# Reading a minibinder's interface, one mutant at a time

The surface this binder covers belongs to an anaerobic regulatory protein from Mucilaginibacter. It runs along a helical stretch rich in nonpolar side chains, crosses loops bearing aromatic residues, and reaches the neighboring strands. The binder is a 65-residue miniprotein with two helices.

Target sequence: MKTLELAIAKHPFFDDLPEEDIRSIAGQANIVNFKEGDVLFKEGDDADKFYLIIKGKVALETYTPGRGVINIQTVEDGEMLGWSWLVAPYKYRFAAKVITKTEMIVINGTQLRADCEKKPVLGYEMMKRMVRAIALRLEQTRLMLMDIYGKRYKKIDHGGYYL

Starting binder: LNLSDEQLQEIHNLMTEFQIVVGKVMYDYEHRDELTDEDFAEFDANIIRILDLYDQILDIIRRGM

This is the structural model for those sequences.
């Protein structure tokens, strides 16, 4: 198995993906190293790349009235850097800025989307993995909010969604 | 898992708002010594909004299962 295929196979996002699909993805991917301060994309840019962090940290940022530019998520080892490449209108919703030296798998998102459309089994596997990543982020955020508010905010009646 | 394109777009839009409101809450928490009572009312409303968005996103995902 080639170095790129091995890196894809080892990444948590692609866990248990069939070897045939790993080879297909590798044909449209590269391993790229980025330095602190690199800007990967800006809000509104065409979402033509799918980024996955092997090791490092990337900030997703957006401008807000009254607060200025805020960090809306820090993306770390083994995580995907958004999923706008898969969903119309295929535009990045945030800016992405490299926080520390970061090694990434970078995939042609336009071609990967086309492949998912042609290969329903691959499309299903990618959608399943994307949904799992979304669910994990949702749960992590809920836990973080509870840490901020302690047991006091656990008693706010929100229909038992967290309990 | 069977999500339509329209459902994926809806999740994407809801998740975008979710991420923004979380960012605002984290920013306000970091600057909490500077917040007025009105600012804390917004902070609490934003937390409620995050929980509502959480539920809406999960509801769409569950319908696709």
């Amino acid at each position: 198995m080639k170095t790129l295929e091995l890196a894809i196979a080892k990444h948590p996002f692609f866990d248990d993906l069939p070897e045939e699909d790993i080879r297909s993805i590798a044909g449209q991917a590269n391993i790229v190293n980025f330095k602190e301060g690199d800007v990967l994309f800006k809000e509104g840019d065409d979402a033509d790349k799918f980024y996955l962090i092997i090791k490092g940290k990337v900030a997703l940022e957006t401008y807000t009235p009254g607060r200025g530019v805020i960090n809306i998520q820090t993306v770390e080892d083994g995580e995907m850097l958004g999923w706008s490449w898969l969903v119309a209108p295929y535009k990045y919703r945030f800016a992405a800025k490299v926080i520390t030296k970061t090694e990434m798998i970078v995939i042609n998102g336009t071609q990967l989307r086309a492949d998912c459309e042609k290969k329903p089994v691959l499309g299903y596997e990618m959608m399943k993995r994307m949904v799992r990543a979304i669910a994990l982020r949702l749960e992590q955020t809920r836990l973080m909010l509870m840490d901020i508010y302690g047991k006091r905010y656990k008693k706010i009646d929100h229909g038992g969604y967290y309990l | 898992l069977n999500l339509s394109d329209e459902q994926l777009q809806e999740i994407h839009n809801l998740m975008t708002e979710f991420q923004i409101v979380v960012g605002k809450v984290m920013y306000d928490y970091e600057h909490r010594d500077e917040l007025t009572d009105e600012d804390f009312a917004e902070f609490d409303a934003n937390i409620i909004r995050i929980l509502d968005l959480y539920d809406q996103i999960l509801d769409i995902i569950r319908r696709g299962m």

Nothing here is measured in a lab; every structure and every effect is a computed prediction. Each mutant is made from the incumbent, the best design so far, and compared with it. Substitutions are always in the binder, and the residues named as their contacts are the target's.

## The second helix and its neighbors

The first mutant has asparagine in place of Asp44, which only grazes the target's Tyr149 and Tyr153. Is this a predicted gain, a loss, or neutral for binding?

A large loss, with no reliable bound pose. The side chains are similar in size, so the negative charge may matter, but such faint contacts do not explain the drop.

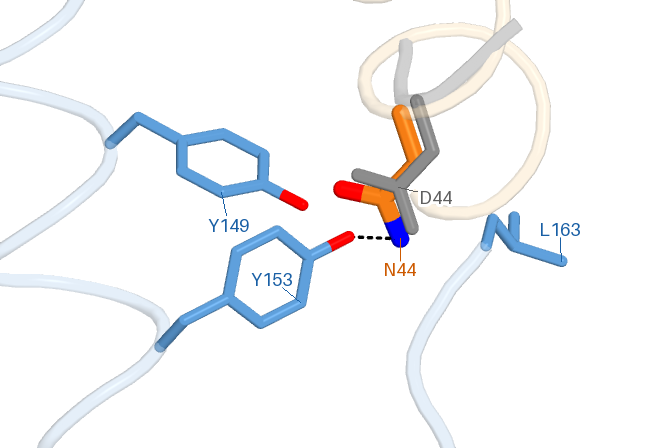
Asparagine in place of Asp44, near Tyr149 and Tyr153, with the old side chain gray, the new one orange and target residues blue. In every panel, a dashed line is a polar contact in that particular model; only those that persist from model to model count as bonds in the text.

Leucine in place of Glu42 comes with histidine in place of Tyr54. The glutamate forms a salt bridge with the target's Arg67, and the tyrosine rests on Leu138 and Arg142. Is this predicted to improve on the incumbent?

No, it is a step backward. Leu42 finds no stable partner, His54 keeps only Leu138, and the binder's Met15 loses Leu138. Both the missing charge pair and the thinner packing could contribute.

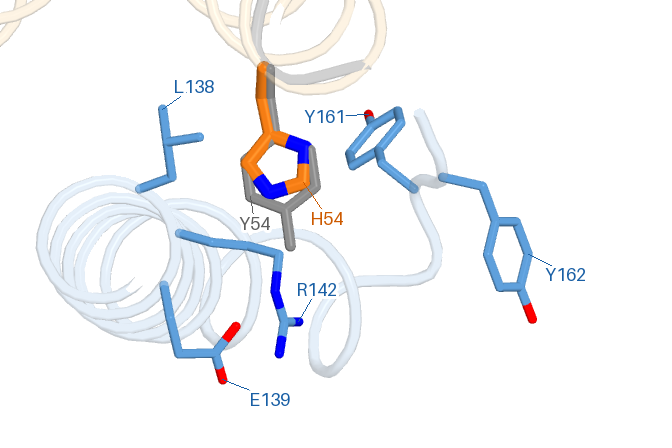
Histidine in place of Tyr54, with the target's Leu138, Glu139 and Arg142.

What happens to predicted affinity with threonine in place of Glu42, the partner of the target's Arg67, and isoleucine in place of Phe43, which brushes Ile148?

It falls. Ile43 packs against Tyr149, while Thr42 hardly reaches Arg67. Both mutants that remove this salt bridge fare worse, suggesting that it is useful, though neither tests it alone.

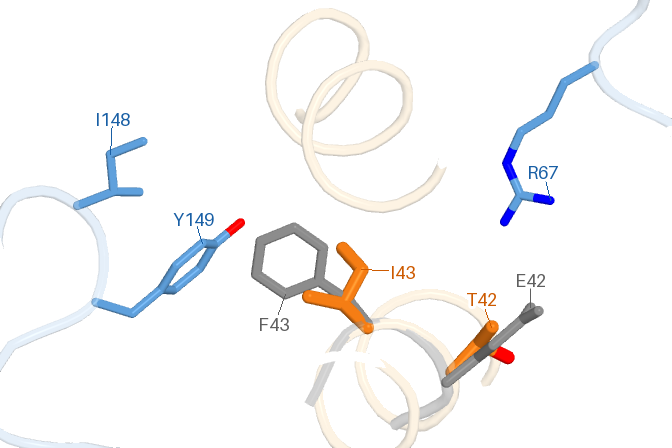
Threonine in place of Glu42 and isoleucine in place of Phe43, with the target's Arg67, Ile148 and Tyr149.

Met26 lies against the target's Met144 and Ile148, and Leu51 against Tyr162. With glutamate in place of Met26 and valine in place of Leu51, is the binder expected to hold on more tightly?

Seemingly not; its grip loosens. Glu26 keeps only Met144, and Val51 has no lasting contact. The binder's Met15 also loses Leu138, and its Gln19 loses Ile72. An acid beside nonpolar residues or the shorter reach of valine could be responsible.

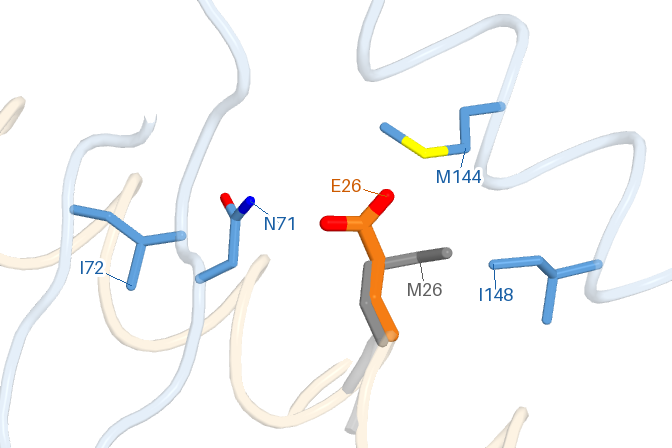
Glutamate in place of Met26, with the target's Ile72, Met144 and Ile148.

## Around the target's Trp83 and Phe94

Next comes arginine in place of Gln19, with leucine in place of Ile57. The glutamine packs against the target's Ile72 and Phe94 and hydrogen-bonds to Gln73, while the isoleucine touches Leu138. Does the prediction show a gain, a loss, or neither?

A large loss, and no dependable pose emerges. A long, charged arginine may not fit the space glutamine occupies, though the change at 57 may share the blame.

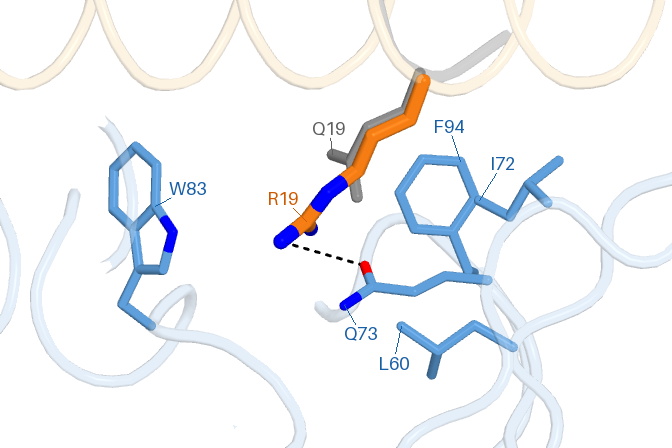
Arginine in place of Gln19, with the target's Ile72, Gln73 and Phe94.

His12 nestles among the target's Trp83, Ser84, Val87 and Arg93, hydrogen-bonding to the serine and arginine. Ile20 leans on Phe94. Is a mutant with aspartate in place of His12 and asparagine in place of Ile20 predicted to beat the incumbent?

No, it falls far behind, and its position on the target is uncertain. Replacing a ring and a nonpolar side chain with small polar groups probably removes packing around both aromatic residues.

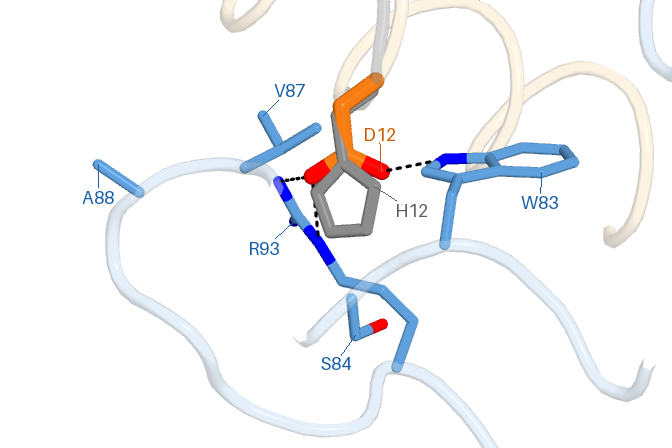
Aspartate in place of His12, with the target's Trp83, Ser84, Val87 and Arg93.

How does computed affinity respond to isoleucine in place of Leu8, which touches the target's Met127, and arginine in place of Ile11, which touches Trp83?

It drops sharply, leaving no trustworthy pose. Burying a charge in this oily patch seems the likelier cause, although isoleucine's different branching could also hurt.

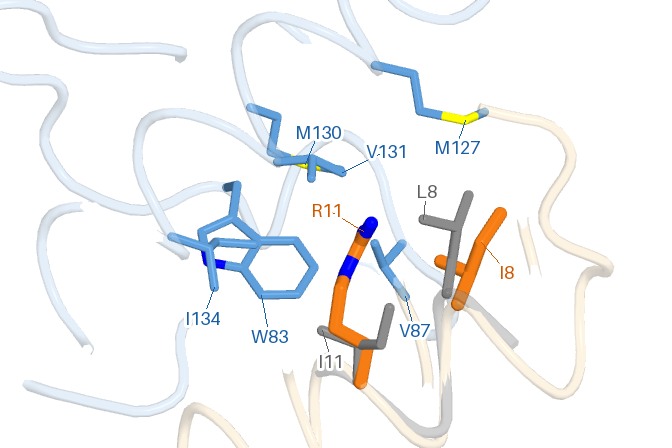
Isoleucine in place of Leu8 and arginine in place of Ile11, drawn on the incumbent's pose with the target's Trp83 and Met127.

Thr16 packs against the target's Arg93 and Phe94 and hydrogen-bonds to Arg93, whereas Met65, at the binder's tip, has no regular partner. Do valine in place of Thr16 and glutamine in place of Met65 tighten the modelled grip?

Seemingly yes, and this mutant becomes the incumbent, carrying both substitutions forward. Val16 keeps the packing without the hydrogen bond, and Gln65 stays clear of the target. Valine has threonine's shape with a methyl for the hydroxyl, which may suit Phe94 better, but neither substitution is tested alone.

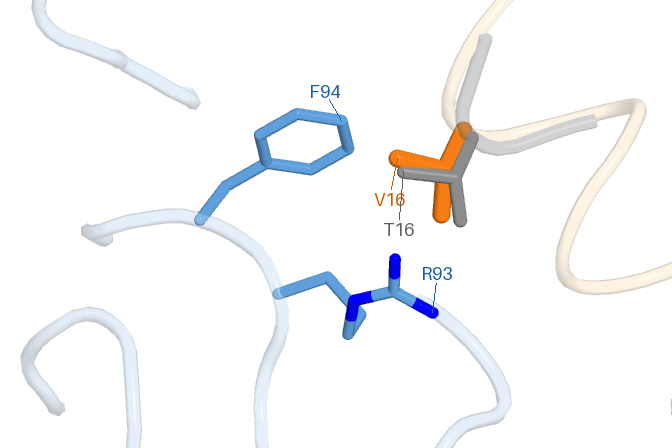
Valine in place of Thr16, with the target's Arg93 and Phe94.

## The flanks, near the target's Arg67 and Tyr149

Lys24 lies along the target's Thr64 and Arg67, bringing two positive charges close together, and Phe43 now rests on Tyr149. Is glutamate in place of Lys24, with leucine in place of Phe43, a predicted gain, a loss, or neutral?

Neutral, so the incumbent stays. Glu24 forms a salt bridge with Arg67 but loses Thr64, and Leu43 only skims Tyr149 and Tyr153. The binder's Met15 trades Ile134 for Arg137. Better charge pairing may be offset by poorer packing.

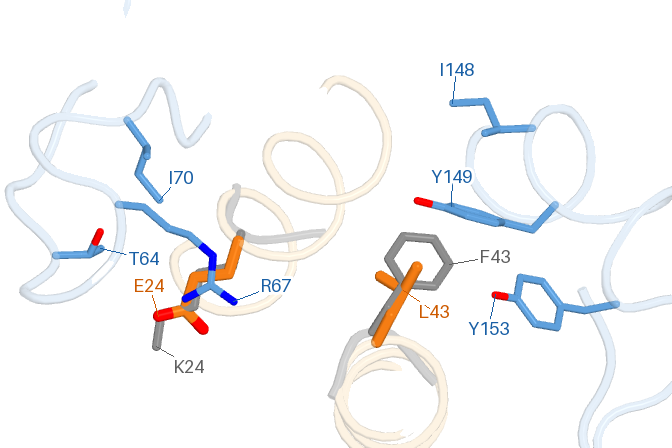
Glutamate in place of Lys24 and leucine in place of Phe43, with the target's Thr64, Arg67 and Tyr149.

Gln9 touches the target's Val87, and in this incumbent Asp44 hydrogen-bonds to Tyr149. Are histidine in place of Gln9 and glutamate in place of Asp44 predicted to be an improvement?

No, a setback. His9 hydrogen-bonds to the backbone of Ala88, while Glu44 loses the bond to Tyr149 and just grazes Arg152. Taken with the asparagine result, this hints that both length and charge matter at 44, though histidine may contribute.

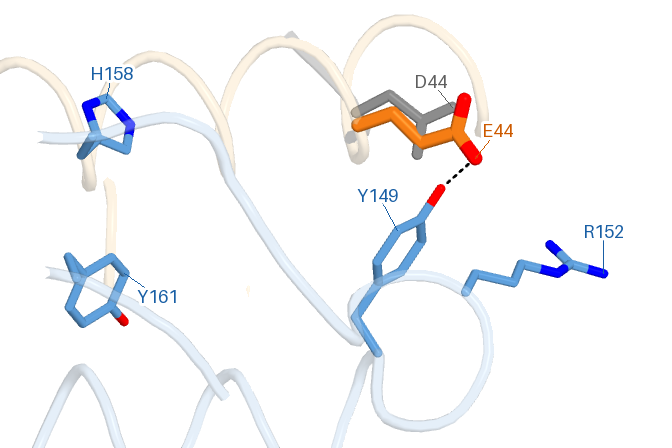
Glutamate in place of Asp44, with the target's Tyr149 and Arg152.

What is the expected effect on affinity of isoleucine in place of Lys24, still beside the target's Thr64 and Arg67, and alanine in place of Ile50, which packs against Leu145?

It rises, and both substitutions pass into the new incumbent. Ile24 keeps both contacts without the like-charge repulsion, and Ala50 scarcely meets Leu145. The binder's Phe43 gains Ile148, while its Leu58 loosens from Leu138. Removing repulsion while preserving packing is a plausible reason, but alanine may also let the helices settle differently.

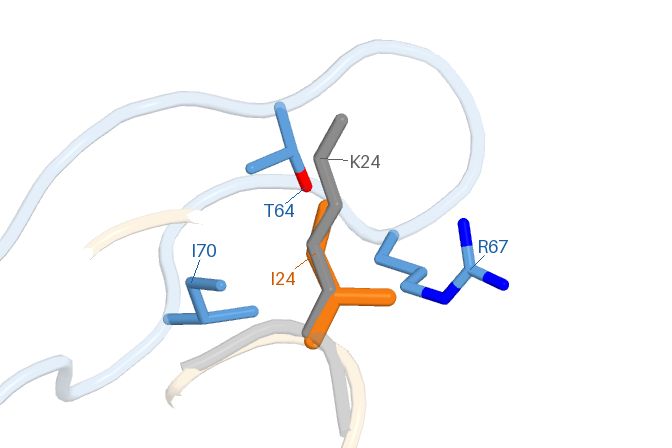
Isoleucine in place of Lys24, with the target's Thr64 and Arg67.

Phe43 now sits against the target's Ile148 and Arg152. Does methionine in place of Phe43 give a firmer predicted hold?

Seemingly not; the hold stays similar, and phenylalanine is kept. Met43 retains Arg152 but loses Ile148, while the binder's Ile47 picks up Leu145. An aromatic ring appears unnecessary here.

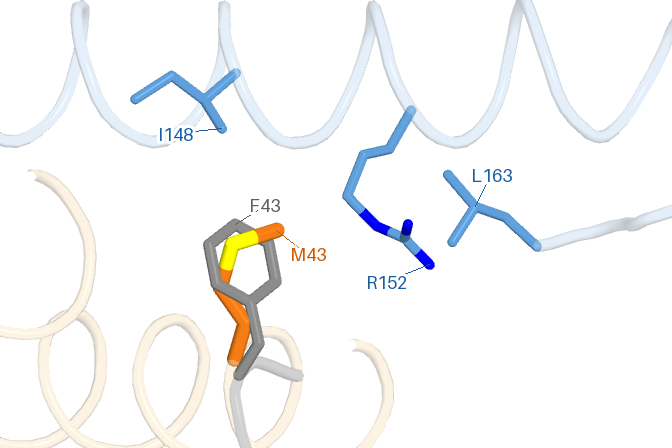
Methionine in place of Phe43, with the target's Ile148 and Arg152.

Leu3, in the binder's opening loop, brushes the target's Val131, and Asp28 makes a salt bridge with Arg67. Does glycine in place of Leu3, with glutamate in place of Asp28, count as a computed gain, a loss, or neither?

A large loss. Gly3 makes no steady contact, yet Glu28 keeps the salt bridge and adds packing on Arg67. The binder's Leu8 even gains Leu86 and Val87, and its Tyr29 gains Lys151. These contacts do not explain the result; glycine might loosen the binder's own structure.

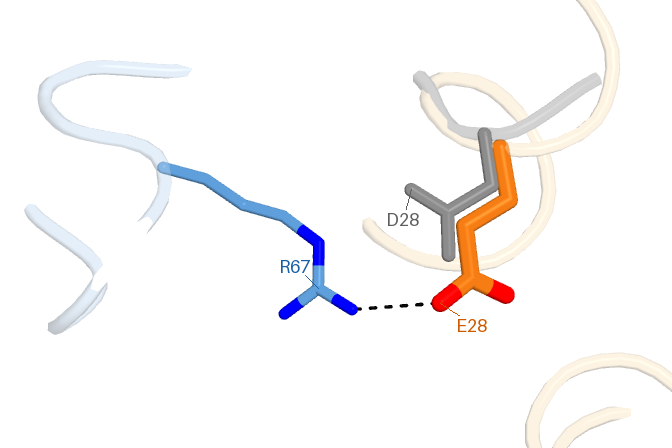
Glutamate in place of Asp28, with the target's Arg67.

## The target's long helix and the loops beside it

Asn13 hydrogen-bonds to the target's Arg93, and Ile57 packs against Leu138. Are leucine in place of Asn13 and leucine in place of Ile57 expected to surpass the incumbent?

No, the mutant does worse. Leu13 loses the bond and hardly meets Arg93, while Leu57 keeps Leu138. The binder's Tyr29 gains Lys151, and Ile47 and Leu51 gain Leu145, but its Ile61 loses Val131. Both mutants carrying Leu57 decline, so isoleucine's shape may matter, although it is never changed alone.

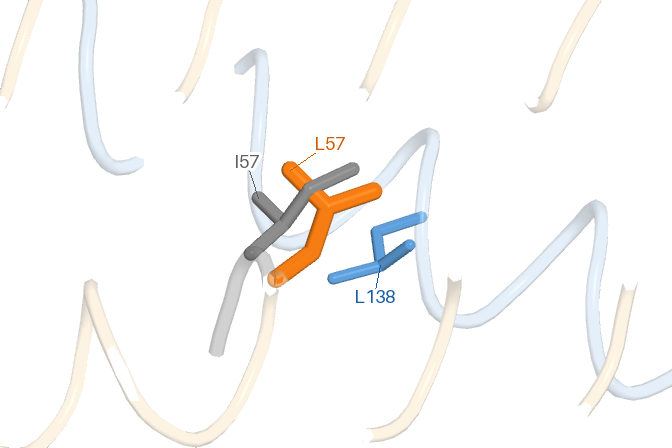
Leucine in place of Ile57, with the target's Leu138.

Gln9 rests on the target's Val87, and Leu58 makes only slight contact with Leu138. Where does predicted affinity go with alanine in place of Gln9 and alanine in place of Leu58?

It stays about level, and the incumbent stands. Ala9 only brushes Val87, Ala58 has no stable contact, and the binder's Leu51 gains Leu145. Neither original side chain seems to bear much load in this design.

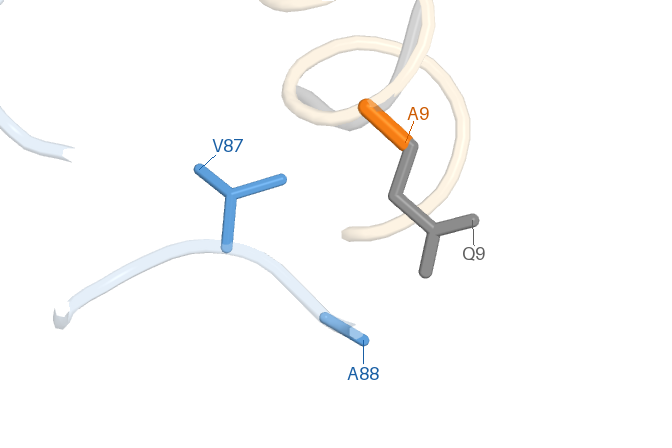
Alanine in place of Gln9, with the target's Val87 and Ala88.

Tyr54 packs against the target's Leu138 and Arg142 and now hydrogen-bonds to Glu139. Does leucine in place of Tyr54 strengthen the modelled grip?

Seemingly yes, making this the incumbent. Leu54 gives up the hydrogen bond but keeps both packing partners. Nearby on the binder, Asp55 forms a salt bridge with Arg142, Leu51 meets Leu145, and Leu58 meets Ala135. A compact nonpolar side chain probably lets the helix seat better, which the more polar histidine may not allow.

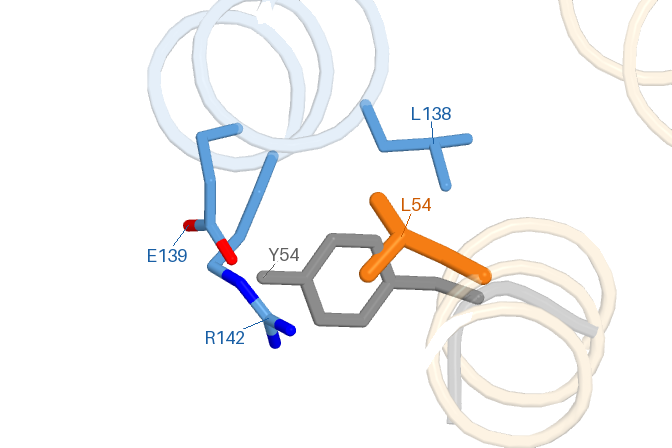
Leucine in place of Tyr54, with the target's Leu138, Glu139 and Arg142.

Tyr29 touches the target's Ile148, and Leu54 lies on Leu138 and Arg142. Is tryptophan in place of Tyr29, with tyrosine in place of Leu54, a predicted gain, a loss, or neutral?

A loss. Trp29 adds Lys151 and Arg152, and Tyr54 regains its bond to Glu139. The binder's Met15 gains Arg137, and Val22 and Ala50 gain Leu145. However, Leu51 and Asp55 both lose Arg142, and Leu58 loses Ala135. This fits a preference for leucine at 54, leaving tryptophan's own effect unknown.

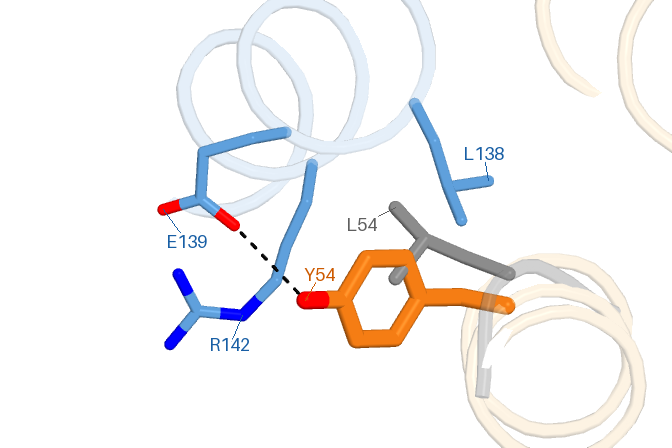
Tyrosine in place of Leu54, with the target's Leu138, Glu139 and Arg142.

His12 still sits among the target's Trp83, Ser84, Val87 and Arg93, and Met26 spans Met144 and Ile148. Do tyrosine in place of His12 and lysine in place of Met26 make a predicted improvement?

No, the two designs are roughly equal, and the incumbent remains. Tyr12 preserves histidine's packing and its hydrogen bond to Ser84, while Lys26 keeps only Met144. The binder's Leu8 gains Trp83, Leu86 and Val87, but Gln9 loses Val87, Asn13 its bond to Arg93, and Ile24 loses Thr64. Another polar ring seems acceptable at 12, and losing Ile148 from 26 is not necessarily costly.

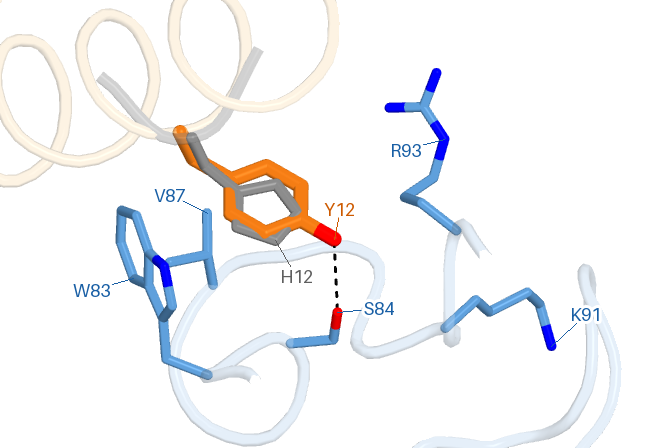
Tyrosine in place of His12, with the target's Trp83, Ser84, Val87 and Arg93.

## The whole interface

The best design has valine in place of Thr16, isoleucine in place of Lys24, alanine in place of Ile50, leucine in place of Tyr54 and glutamine in place of Met65. It is predicted to bind far better than the starting design, with a confidently modelled interface.

Final binder: LNLSDEQLQEIHNLMVEFQIVVGIVMYDYEHRDELTDEDFAEFDANIIRALDLLDQILDIIRRGQ

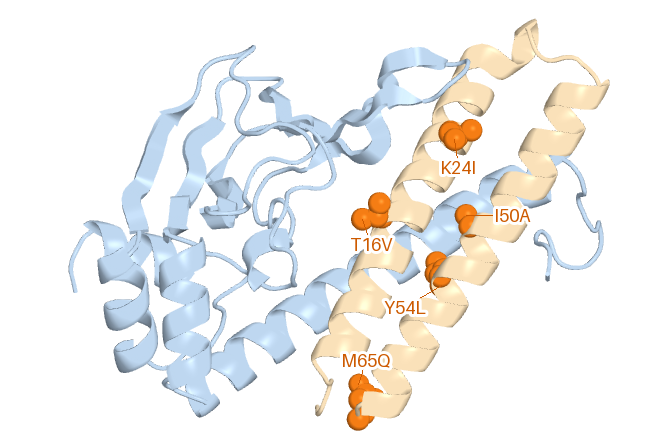
The final complex, with the target pale blue, the binder pale orange, and side chains that differ from the start as orange spheres.

The predictions favor nonpolar packing through the middle of the interface. The binder's Ile11 and Met15 cover the target's Trp83, Val16 and Ile20 cover Phe94, and Phe18, Leu54 and Ile57 gather around Leu138. The preference for leucine over tyrosine at 54 is the only gain traced to a single substitution. Position 12 suits a ring that can hydrogen-bond to the target's Ser84, and glutamine at 19 is worth keeping for its bond to Gln73.

Around the edges, the predictions favor acids facing the target's arginines: Asp28 and Glu42 at Arg67, Asp44 at Arg152, and Asp55 at Arg142. Isoleucine fits at 24, and 43 accepts methionine as well as phenylalanine.

They argue against asparagine at 44 and, less surely because the substitutions come in pairs, against arginine at 11 or 19, small polar residues at 12 and 20, glycine at 3, and removing the acid at 42. An extra hydrogen bond or salt bridge does not guarantee better predicted binding to this target; what seems to count is how well the neighboring side chains pack around it.